Mutating a minibinder against an antirestriction protein

The target was an antirestriction protein, or possibly one domain of it: MTHDQSSLTLDAPDRAEDTAPVITASVVPDAKRMQFLPSQFGLVGMLRVEMSIYAWMQNLCPAYNGGHWNFIELSNGGGYMVPTCAESFDLSVDGNGFEGRVSADAAGLIATTFALNALIWQGLDRLTDKYKQLIEFISHHPEQAAIRHAID

The starting binder was a miniprotein of 70 residues: RIIRVYVVTIRYKGKVGTKVILPSEGSRALYNHVKSFGKLINKTLEEVDELFQKKELSIDIEEYLVEVNN

Structure prediction before any mutation:
């Protein structure tokens, strides 16, 4: 028998509870950008999702004037798009009263979430898992309060 | 100057479709290429998507950086 009785000492349960899995986000490199939409949303829906995200961004931020977007993959299988033309955006959401300035990352999450939700209600049910994966990521996001208010 | 192009090759049971797509043409060009390939193999877009998910149909996308000035 080795002196592995230190391996038998109880680890503090609170340390184990504090190590819950973290969902990580990664920017899709330029070489793989063309693959993002079909891999995330399928060949049938990919164009509708992309166009819906741009339309939602325009609706939420009237000052938005197009530009480059980063594609983001999540370690839980989800994905979203982030506008890169500014570091933050003033958003206004009709109907729920949200008005506020959020980071580009939060703006992208909000626009993508609105787009996926709208398309699910229009019959693209396969997007449901992607929507849930975004909501899971948002639940631990530093701007969670603003994002949840905007998408509510 | 240097431009980026994508060469998109779709393969299914010996049929091959290749198209060069510019970034400015975006996802619509990819969508149209896939749909046209579906017509070549007598499949709807939905059927092509299912074959793609099952890895029976492949879509290879290769990026090239091309110098267009001397």
């Amino acid at each position: 028998m080795t002196h592995d009785q230190s391996s038998l000492t109880l680890d503090a349960p609170d340390r184990a509870e504090d190590t819950a899995p973290v969902i990580t986000a990664s920017v899709v490199p330029d070489a793989k950008r063309m693959q993002f939409l079909p891999s995330q949303f399928g060949l049938v829906g990919m164009l509708r999702v992309e166009m819906s995200i741009y339309a939602w961004m325009q609706n939420l931020c009237p000052a938005y004037n197009g530009g480059h977007w980063n594609f983001i993959e999540l370690s839980n299988g989800g994905g979203y798009m982030v506008p890169t033309c500014a570091e933050s955006f003033d958003l206004s959401v009709d109907g729920n009263g949200f008005e506020g300035r959020v980071s580009a990352d939060a703006a992208g999450l909000i626009a993508t979430t609105f787009a996926l939700n709208a398309l699910i209600w229009q019959g693209l049910d396969r997007l449901t898992d992607k929507y849930k994966q975004l909501i899971e990521f948002i639940s631990h996001h530093p701007e969670q309060a603003a994002i949840r208010h905007a998408i509510d | 100057r240097i431009i980026r192009v994508y060469v998109v090759t779709i393969r299914y049971k010996g049929k091959v479709g290749t198209k060069v797509i510019l970034p400015s043409e975006g996802s619509r060009a990819l969508y149209n290429h896939v749909k046209s390939f579906g017509k070549l193999i007598n499949k709807t877009l939905e059927e092509v998507d299912e074959l793609f998910q099952k890895k029976e149909l492949s879509i290879d996308i290769e990026e090239y950086l091309v110098e267009v000035n001397n």

All structures and binding changes here came from a model's assessment of each variant's predicted interface, and none was measured.

The first variant carried D49L. In the binder's second helix, Asp49 lay against target Gly42, Leu43 and Val44, hydrogen bonded to the Leu43 backbone and formed a salt bridge with target Arg126. The variant was a far poorer predicted binder, and the model could not place it reliably. Leucine can make neither polar interaction, which probably explained the loss.

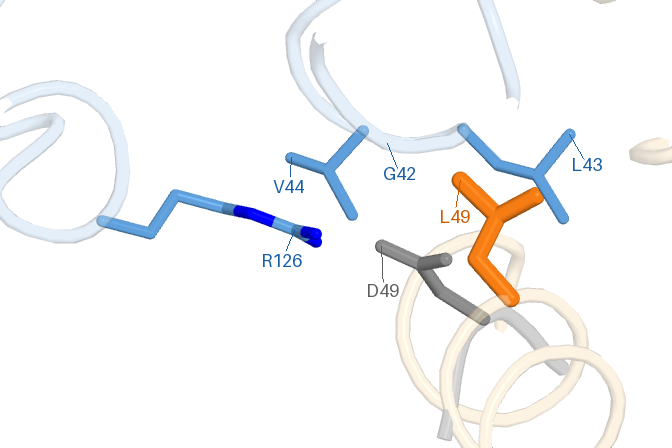
D49L laid onto the earlier pose, with the old side chain in gray, the new in orange, and target Gly42, Leu43, Val44 and Arg126 in blue. In every panel, a dashed line is a polar contact in that particular model; the text counts only contacts that most of the models share.

On the binder's third strand, E63Y replaced a glutamate that touched target Ala31. This variant greatly outperformed the start in silico and became the running best. Tyr63 covered target Asp30 as well as Ala31, plausibly offering a broader packing surface while removing a negative charge near the aspartate.

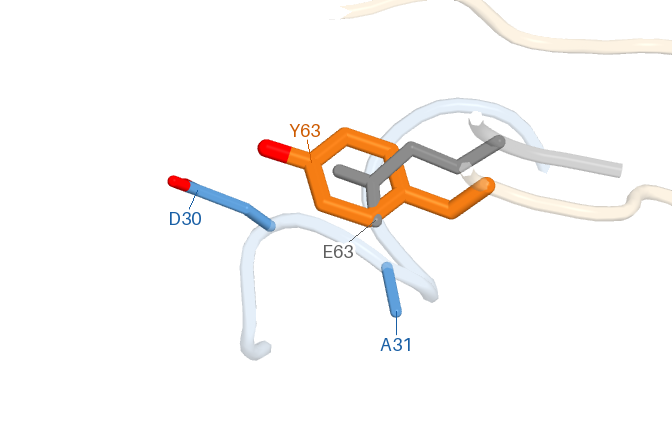
E63Y beside target Asp30 and Ala31.

Next, Y6F was combined with D49L. Tyr6, on the binder's first strand, hydrogen bonded to the target Asp30 backbone and touched Met34, while binder Asp49 held target Arg126 and the backbone of Leu43 and Val44. The pair was predicted to be deleterious. Phe6 still met target Met34 and Leu49 met Leu43, but their polar bonds were gone, and binder Phe52 and Ile59 slipped off Leu43. Either mutation could have contributed.

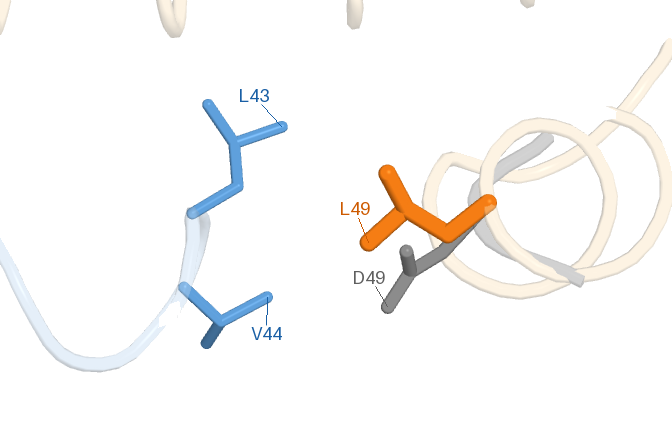
D49L near target Leu43 and Val44, with the old binder laid onto the new pose.

In the binder's first helix, Y31D replaced a tyrosine resting on target Met46 and Leu47. It was expected to reduce affinity sharply. Asp31 only grazed target Leu43, Val44 and Gly45, and binder Asp49 and Tyr63 lost some packing too. In this background, removing the ring seemed to unsettle the wider interface.

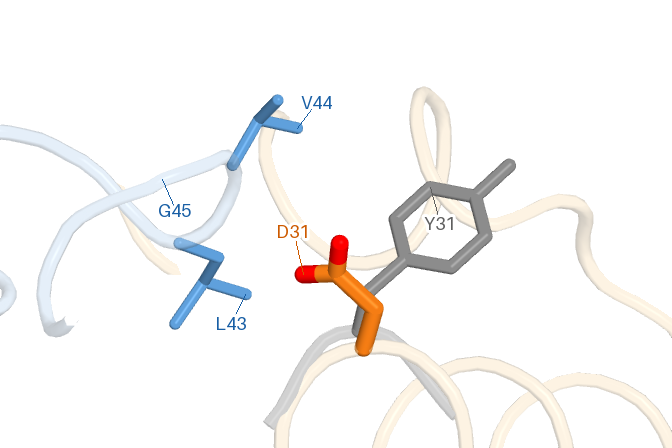
Y31D near target Leu43, Val44 and Gly45, with the old binder laid onto the new pose.

Y63H put a smaller ring where binder Tyr63 spanned target Asp30 and Ala31. The variant underperformed the running best in silico. His63 reached only Ala31, suggesting that tyrosine's extra reach mattered.

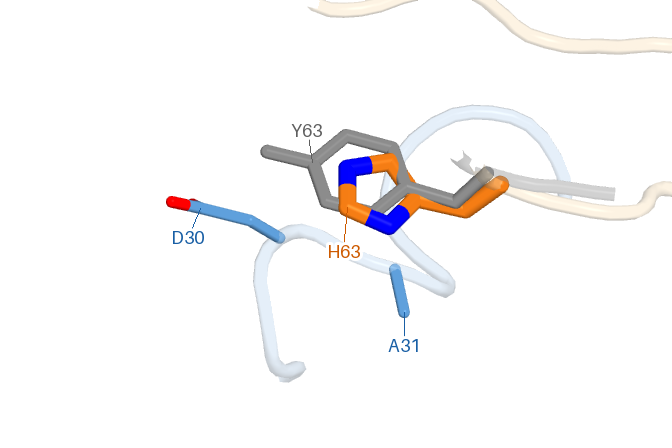
Y63H beside target Asp30 and Ala31.

R4I and Y6F both altered the binder's first strand, where Arg4 formed a salt bridge with target Asp30 and Tyr6 bonded to that residue's backbone. The result was a poorer predicted binder. Ile4 found no lasting contact, and Phe6 kept only its packing against target Met34. Losing the polar links to Asp30 was a likely cause, though the two effects could not be separated.

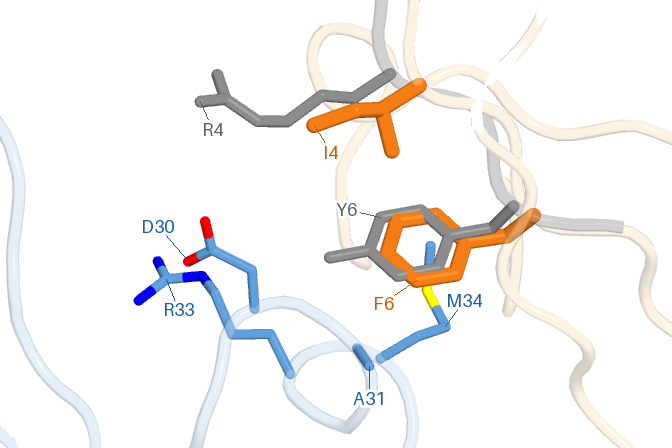
Y6F and R4I with target Asp30, Ala31, Arg33 and Met34.

Y63R exchanged the binder tyrosine over target Asp30 and Ala31 for a positively charged residue. The mutation was predicted to be strongly deleterious. Arg63 touched both residues and even added a salt bridge to Asp30, so the contacts alone did not explain the drop. Perhaps a flexible chain was a poor substitute for a rigid ring.

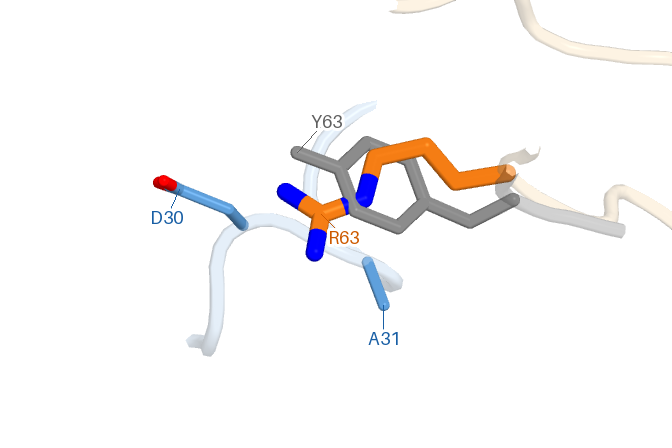
Y63R beside target Asp30 and Ala31.

Another variant paired R4Q with G26Y. Binder Arg4 had its salt bridge to target Asp30, while Gly26, in a binder loop, just brushed target Met34. The combination fell far short of the running best in silico. Tyr26 packed against target Met34, Leu37 and Phe71, but Gln4 hardly reached Asp30, and binder Asp49 lost its bond to the target Val44 backbone. A bulky ring in place of glycine may have shifted the binder, but neither mutation was tested alone.

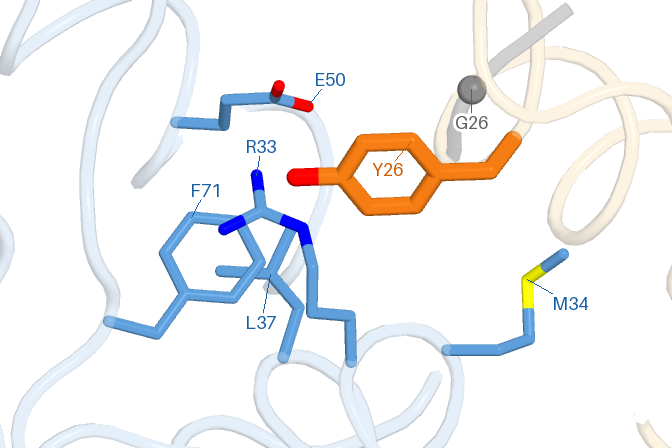
G26Y among target Arg33, Met34, Leu37, Glu50 and Phe71.

S27I, in the binder's first helix, replaced a serine that hydrogen bonded to target Glu50. It was expected to enhance affinity and joined Tyr63 in the running best. Ile27 gave up that bond and settled against target Leu37 and Met46. Covering these nonpolar side chains was probably worth more than a hydrogen bond that water could also supply.

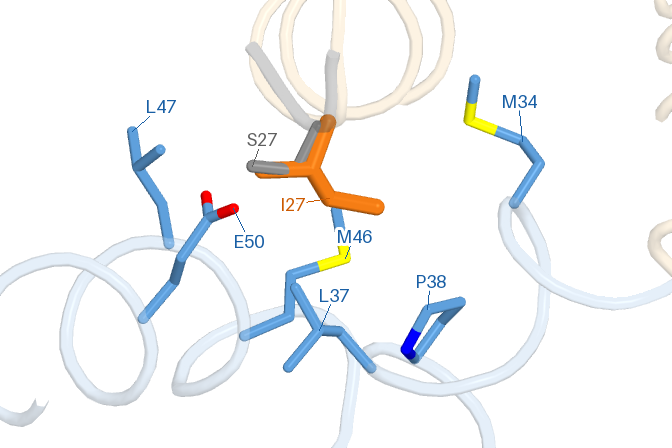
S27I with nearby target residues, including Leu37, Met46 and Glu50.

V20I enlarged a valine on the binder's second strand that had no consistent contact with the target. It was predicted to be neutral and was not kept. Ile20 also stayed out of the interface, presumably why it mattered little.

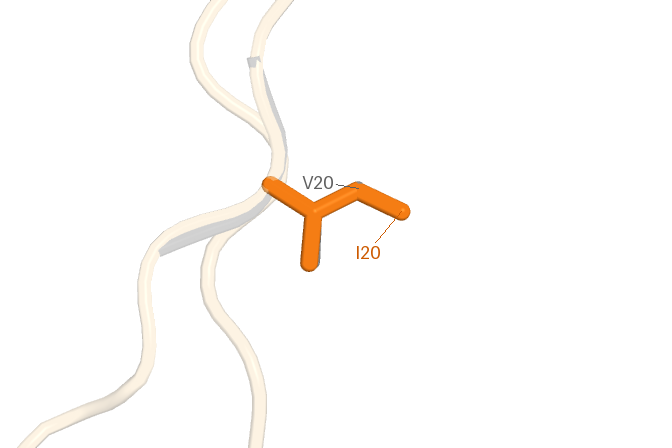
V20I, with no target residue close enough to be drawn.

Y31F removed the hydroxyl from the binder tyrosine lying on target Met46 and Leu47. The variant roughly matched the running best in silico and was set aside. Phe31 held both contacts, so the hydroxyl appeared dispensable.

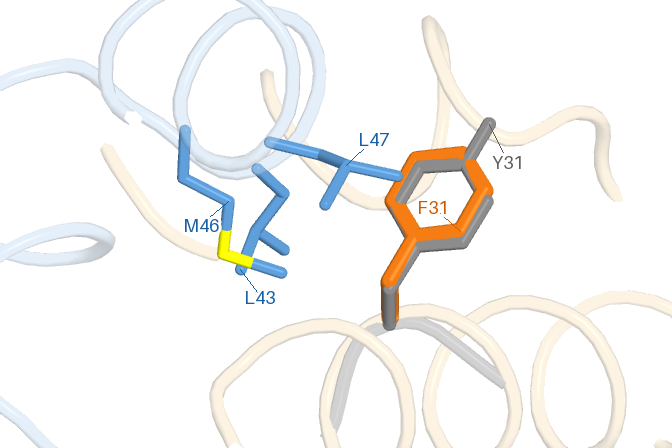
Y31F near target Leu43, Met46 and Leu47.

R4P and Y31D then came together, replacing the binder arginine paired with target Asp30 and the tyrosine on target Met46 and Leu47. This was a better predicted binder, and both mutations entered the running best. Pro4 made no stable contact, but this time Asp31 stayed against Met46 and Leu47, and binder Leu45 gained contact with target Leu43. Since Y31D had fared so badly before, Pro4 or the recently added Ile27 may have changed how the helix sat. The contacts did not clearly explain the gain, and neither mutation could be credited alone.

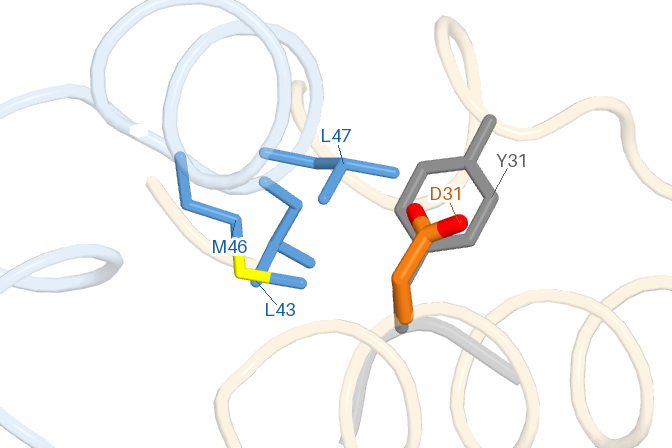
Y31D near target Leu43, Met46 and Leu47.

R28V and L45Y changed one residue in each binder helix: Arg28 leaned on target Leu47, and Leu45 on target Leu43 and Val44. Together they were expected to reduce affinity. Tyr45 kept its neighbors and added a hydrogen bond to the Leu43 backbone, but Val28 scarcely reached Leu47. Binder Asp31 also lost target Leu47, and Asp49 lost target Gly42, so the forfeited packing may have outweighed the new bond.

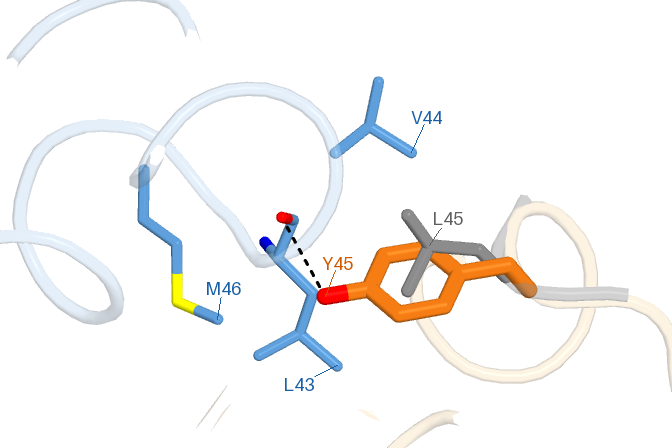
L45Y beside target Leu43, Val44 and Met46.

I27L moved the branch point of the binder side chain nestled against target Leu37, Met46 and Leu47. Predicted affinity was about the same, and Ile27 stayed. Leucine reached the same residues, suggesting that this patch accepted either nonpolar shape.

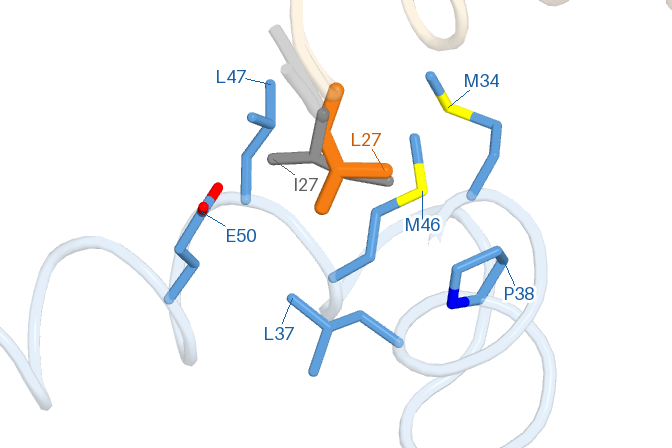
I27L with nearby target residues, including Leu37, Met46 and Leu47.

R28G with D49Y removed the binder arginine on target Leu47 and the aspartate bonded to target Leu43, Val44 and Arg126. The variant was a much poorer predicted binder. No trustworthy placement emerged, as with D49L alone. Losing the aspartate's polar bonds was a likely cause, although glycine may also have weakened the first helix.

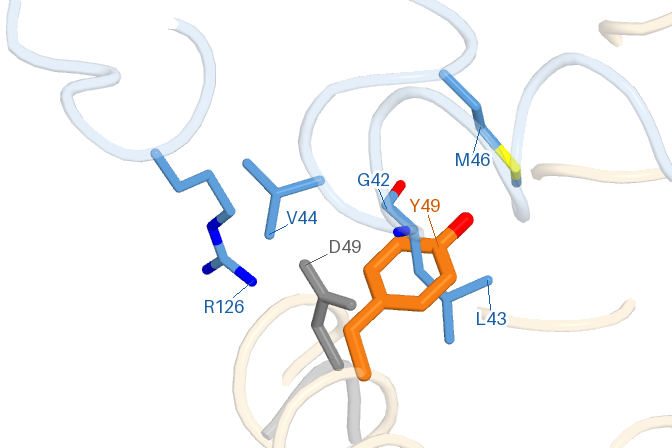
D49Y laid onto the earlier pose, near target Gly42, Leu43, Val44, Met46 and Arg126.

Y63E restored the starting glutamate where binder Tyr63 covered target Asp30 and Ala31. It underperformed by a wide margin in silico. Glu63 touched only Ala31, mirroring the earlier swap and supporting the idea that this spot preferred a ring to another negative charge.

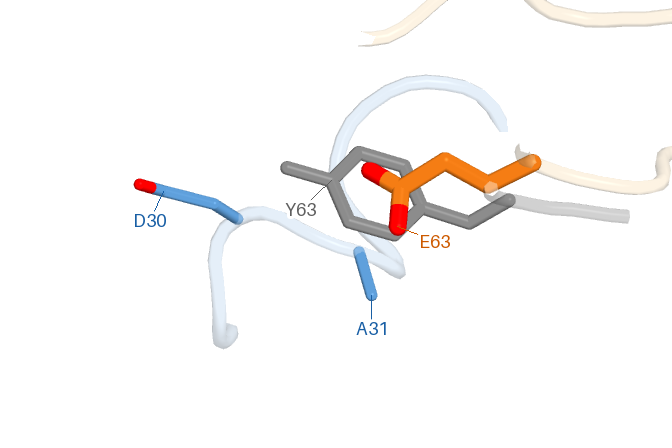
Y63E beside target Asp30 and Ala31.

R28L changed the binder arginine that rested on target Leu47. The mutation was predicted to be neutral and was not carried forward. Leu28 made only glancing contact with Leu47, which implied that arginine's packing there contributed little.

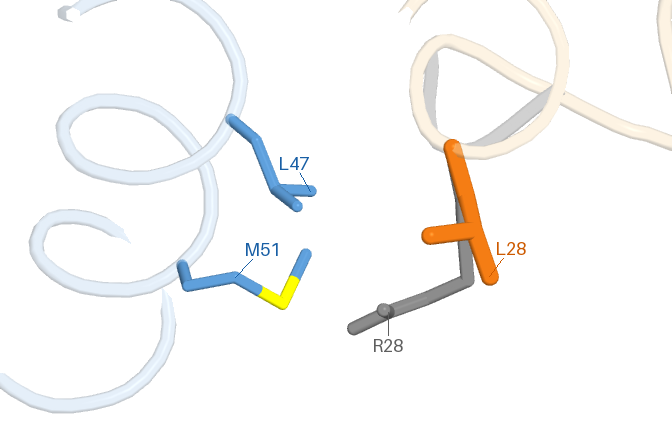
R28L near target Leu47 and Met51.

In the binder's second helix, V48F enlarged a valine at the fringe of target Leu43. It was predicted to be deleterious. Phe48 packed against Leu43, but binder Leu45 lost its own contact there. That contact had also vanished harmlessly with I27L, so the reason was unclear, though the ring may have crowded the site.

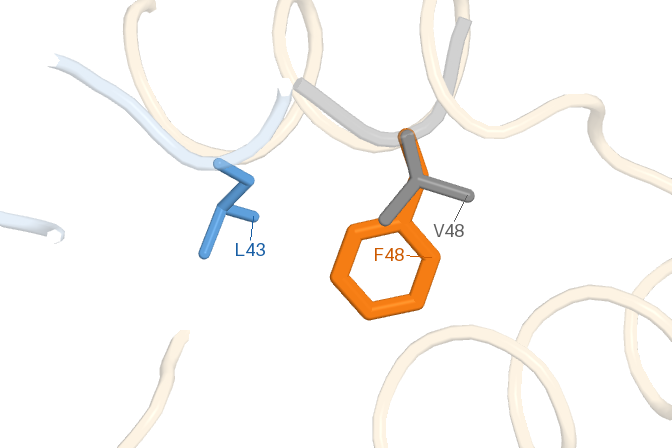
V48F beside target Leu43.

L30M and D31L altered neighbors in the binder's first helix. Leu30 touched target Met34, Pro38 and Met46, and Asp31 touched target Met46 and Leu47. The variant performed about as well as the running best in silico and did not replace it. Met30 retained only Met34 and Leu31 kept both partners, while binder Ile27 and Phe52 picked up target Pro38. Gains and losses may have cancelled.

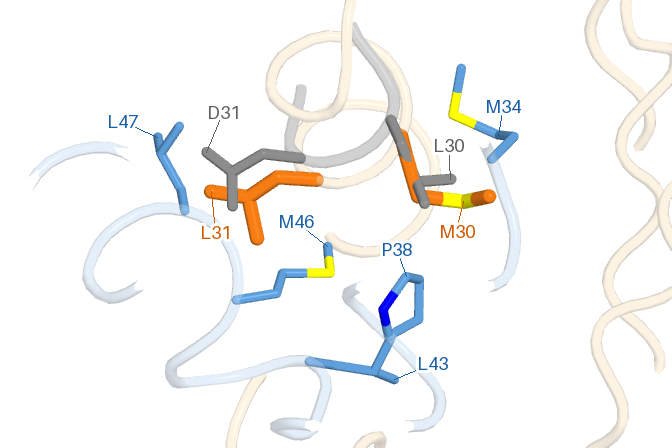
L30M and D31L with target Met34, Pro38, Leu43, Met46 and Leu47.

The best design overall carried R4P, S27I, Y31D and E63Y, and was a far better predicted binder than the start, with a confidently modelled interface: RIIPVYVVTIRYKGKVGTKVILPSEGIRALDNHVKSFGKLINKTLEEVDELFQKKELSIDIEYYLVEVNN

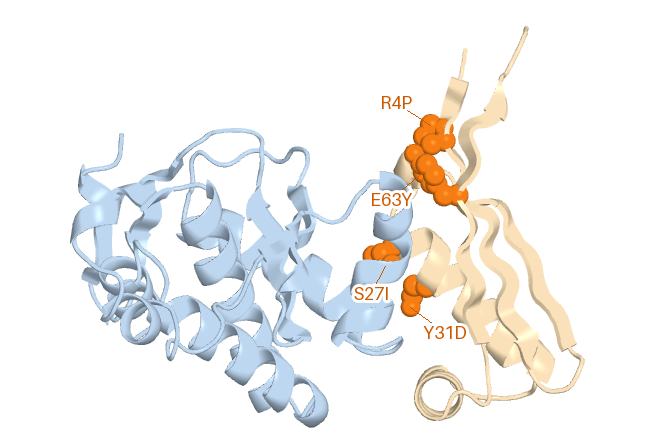
The final complex, with the target in pale blue, the binder in pale orange and the side chains changed from the start as orange spheres.

Against this target, the predictions favored nonpolar packing held between polar anchors. One anchor was binder Asp49, bonded to target Arg126 and the loop backbone at Leu43 and Val44, with binder Val34, Leu45, Phe52 and Ile59 gathered around Leu43. The other lay at target Asp30, whose backbone took a hydrogen bond from binder Tyr6, although that tyrosine was never mutated alone. Beside it, binder position 63 favored tyrosine over histidine, and far over arginine or glutamate.

On the target patch formed by Leu37, Met46 and Leu47, the predictions favored isoleucine or leucine at binder position 27. Position 31 accepted aromatic, aliphatic or acidic side chains in designs where it still met Met46 and Leu47, and neither binder Arg4 nor Arg28 was essential. The changes to avoid were replacing binder Asp49 or Tyr63 and putting phenylalanine at position 48. Tyrosines at binder positions 26 and 45 were also suspect, since both added contacts in double mutants that were nonetheless poorer predicted binders.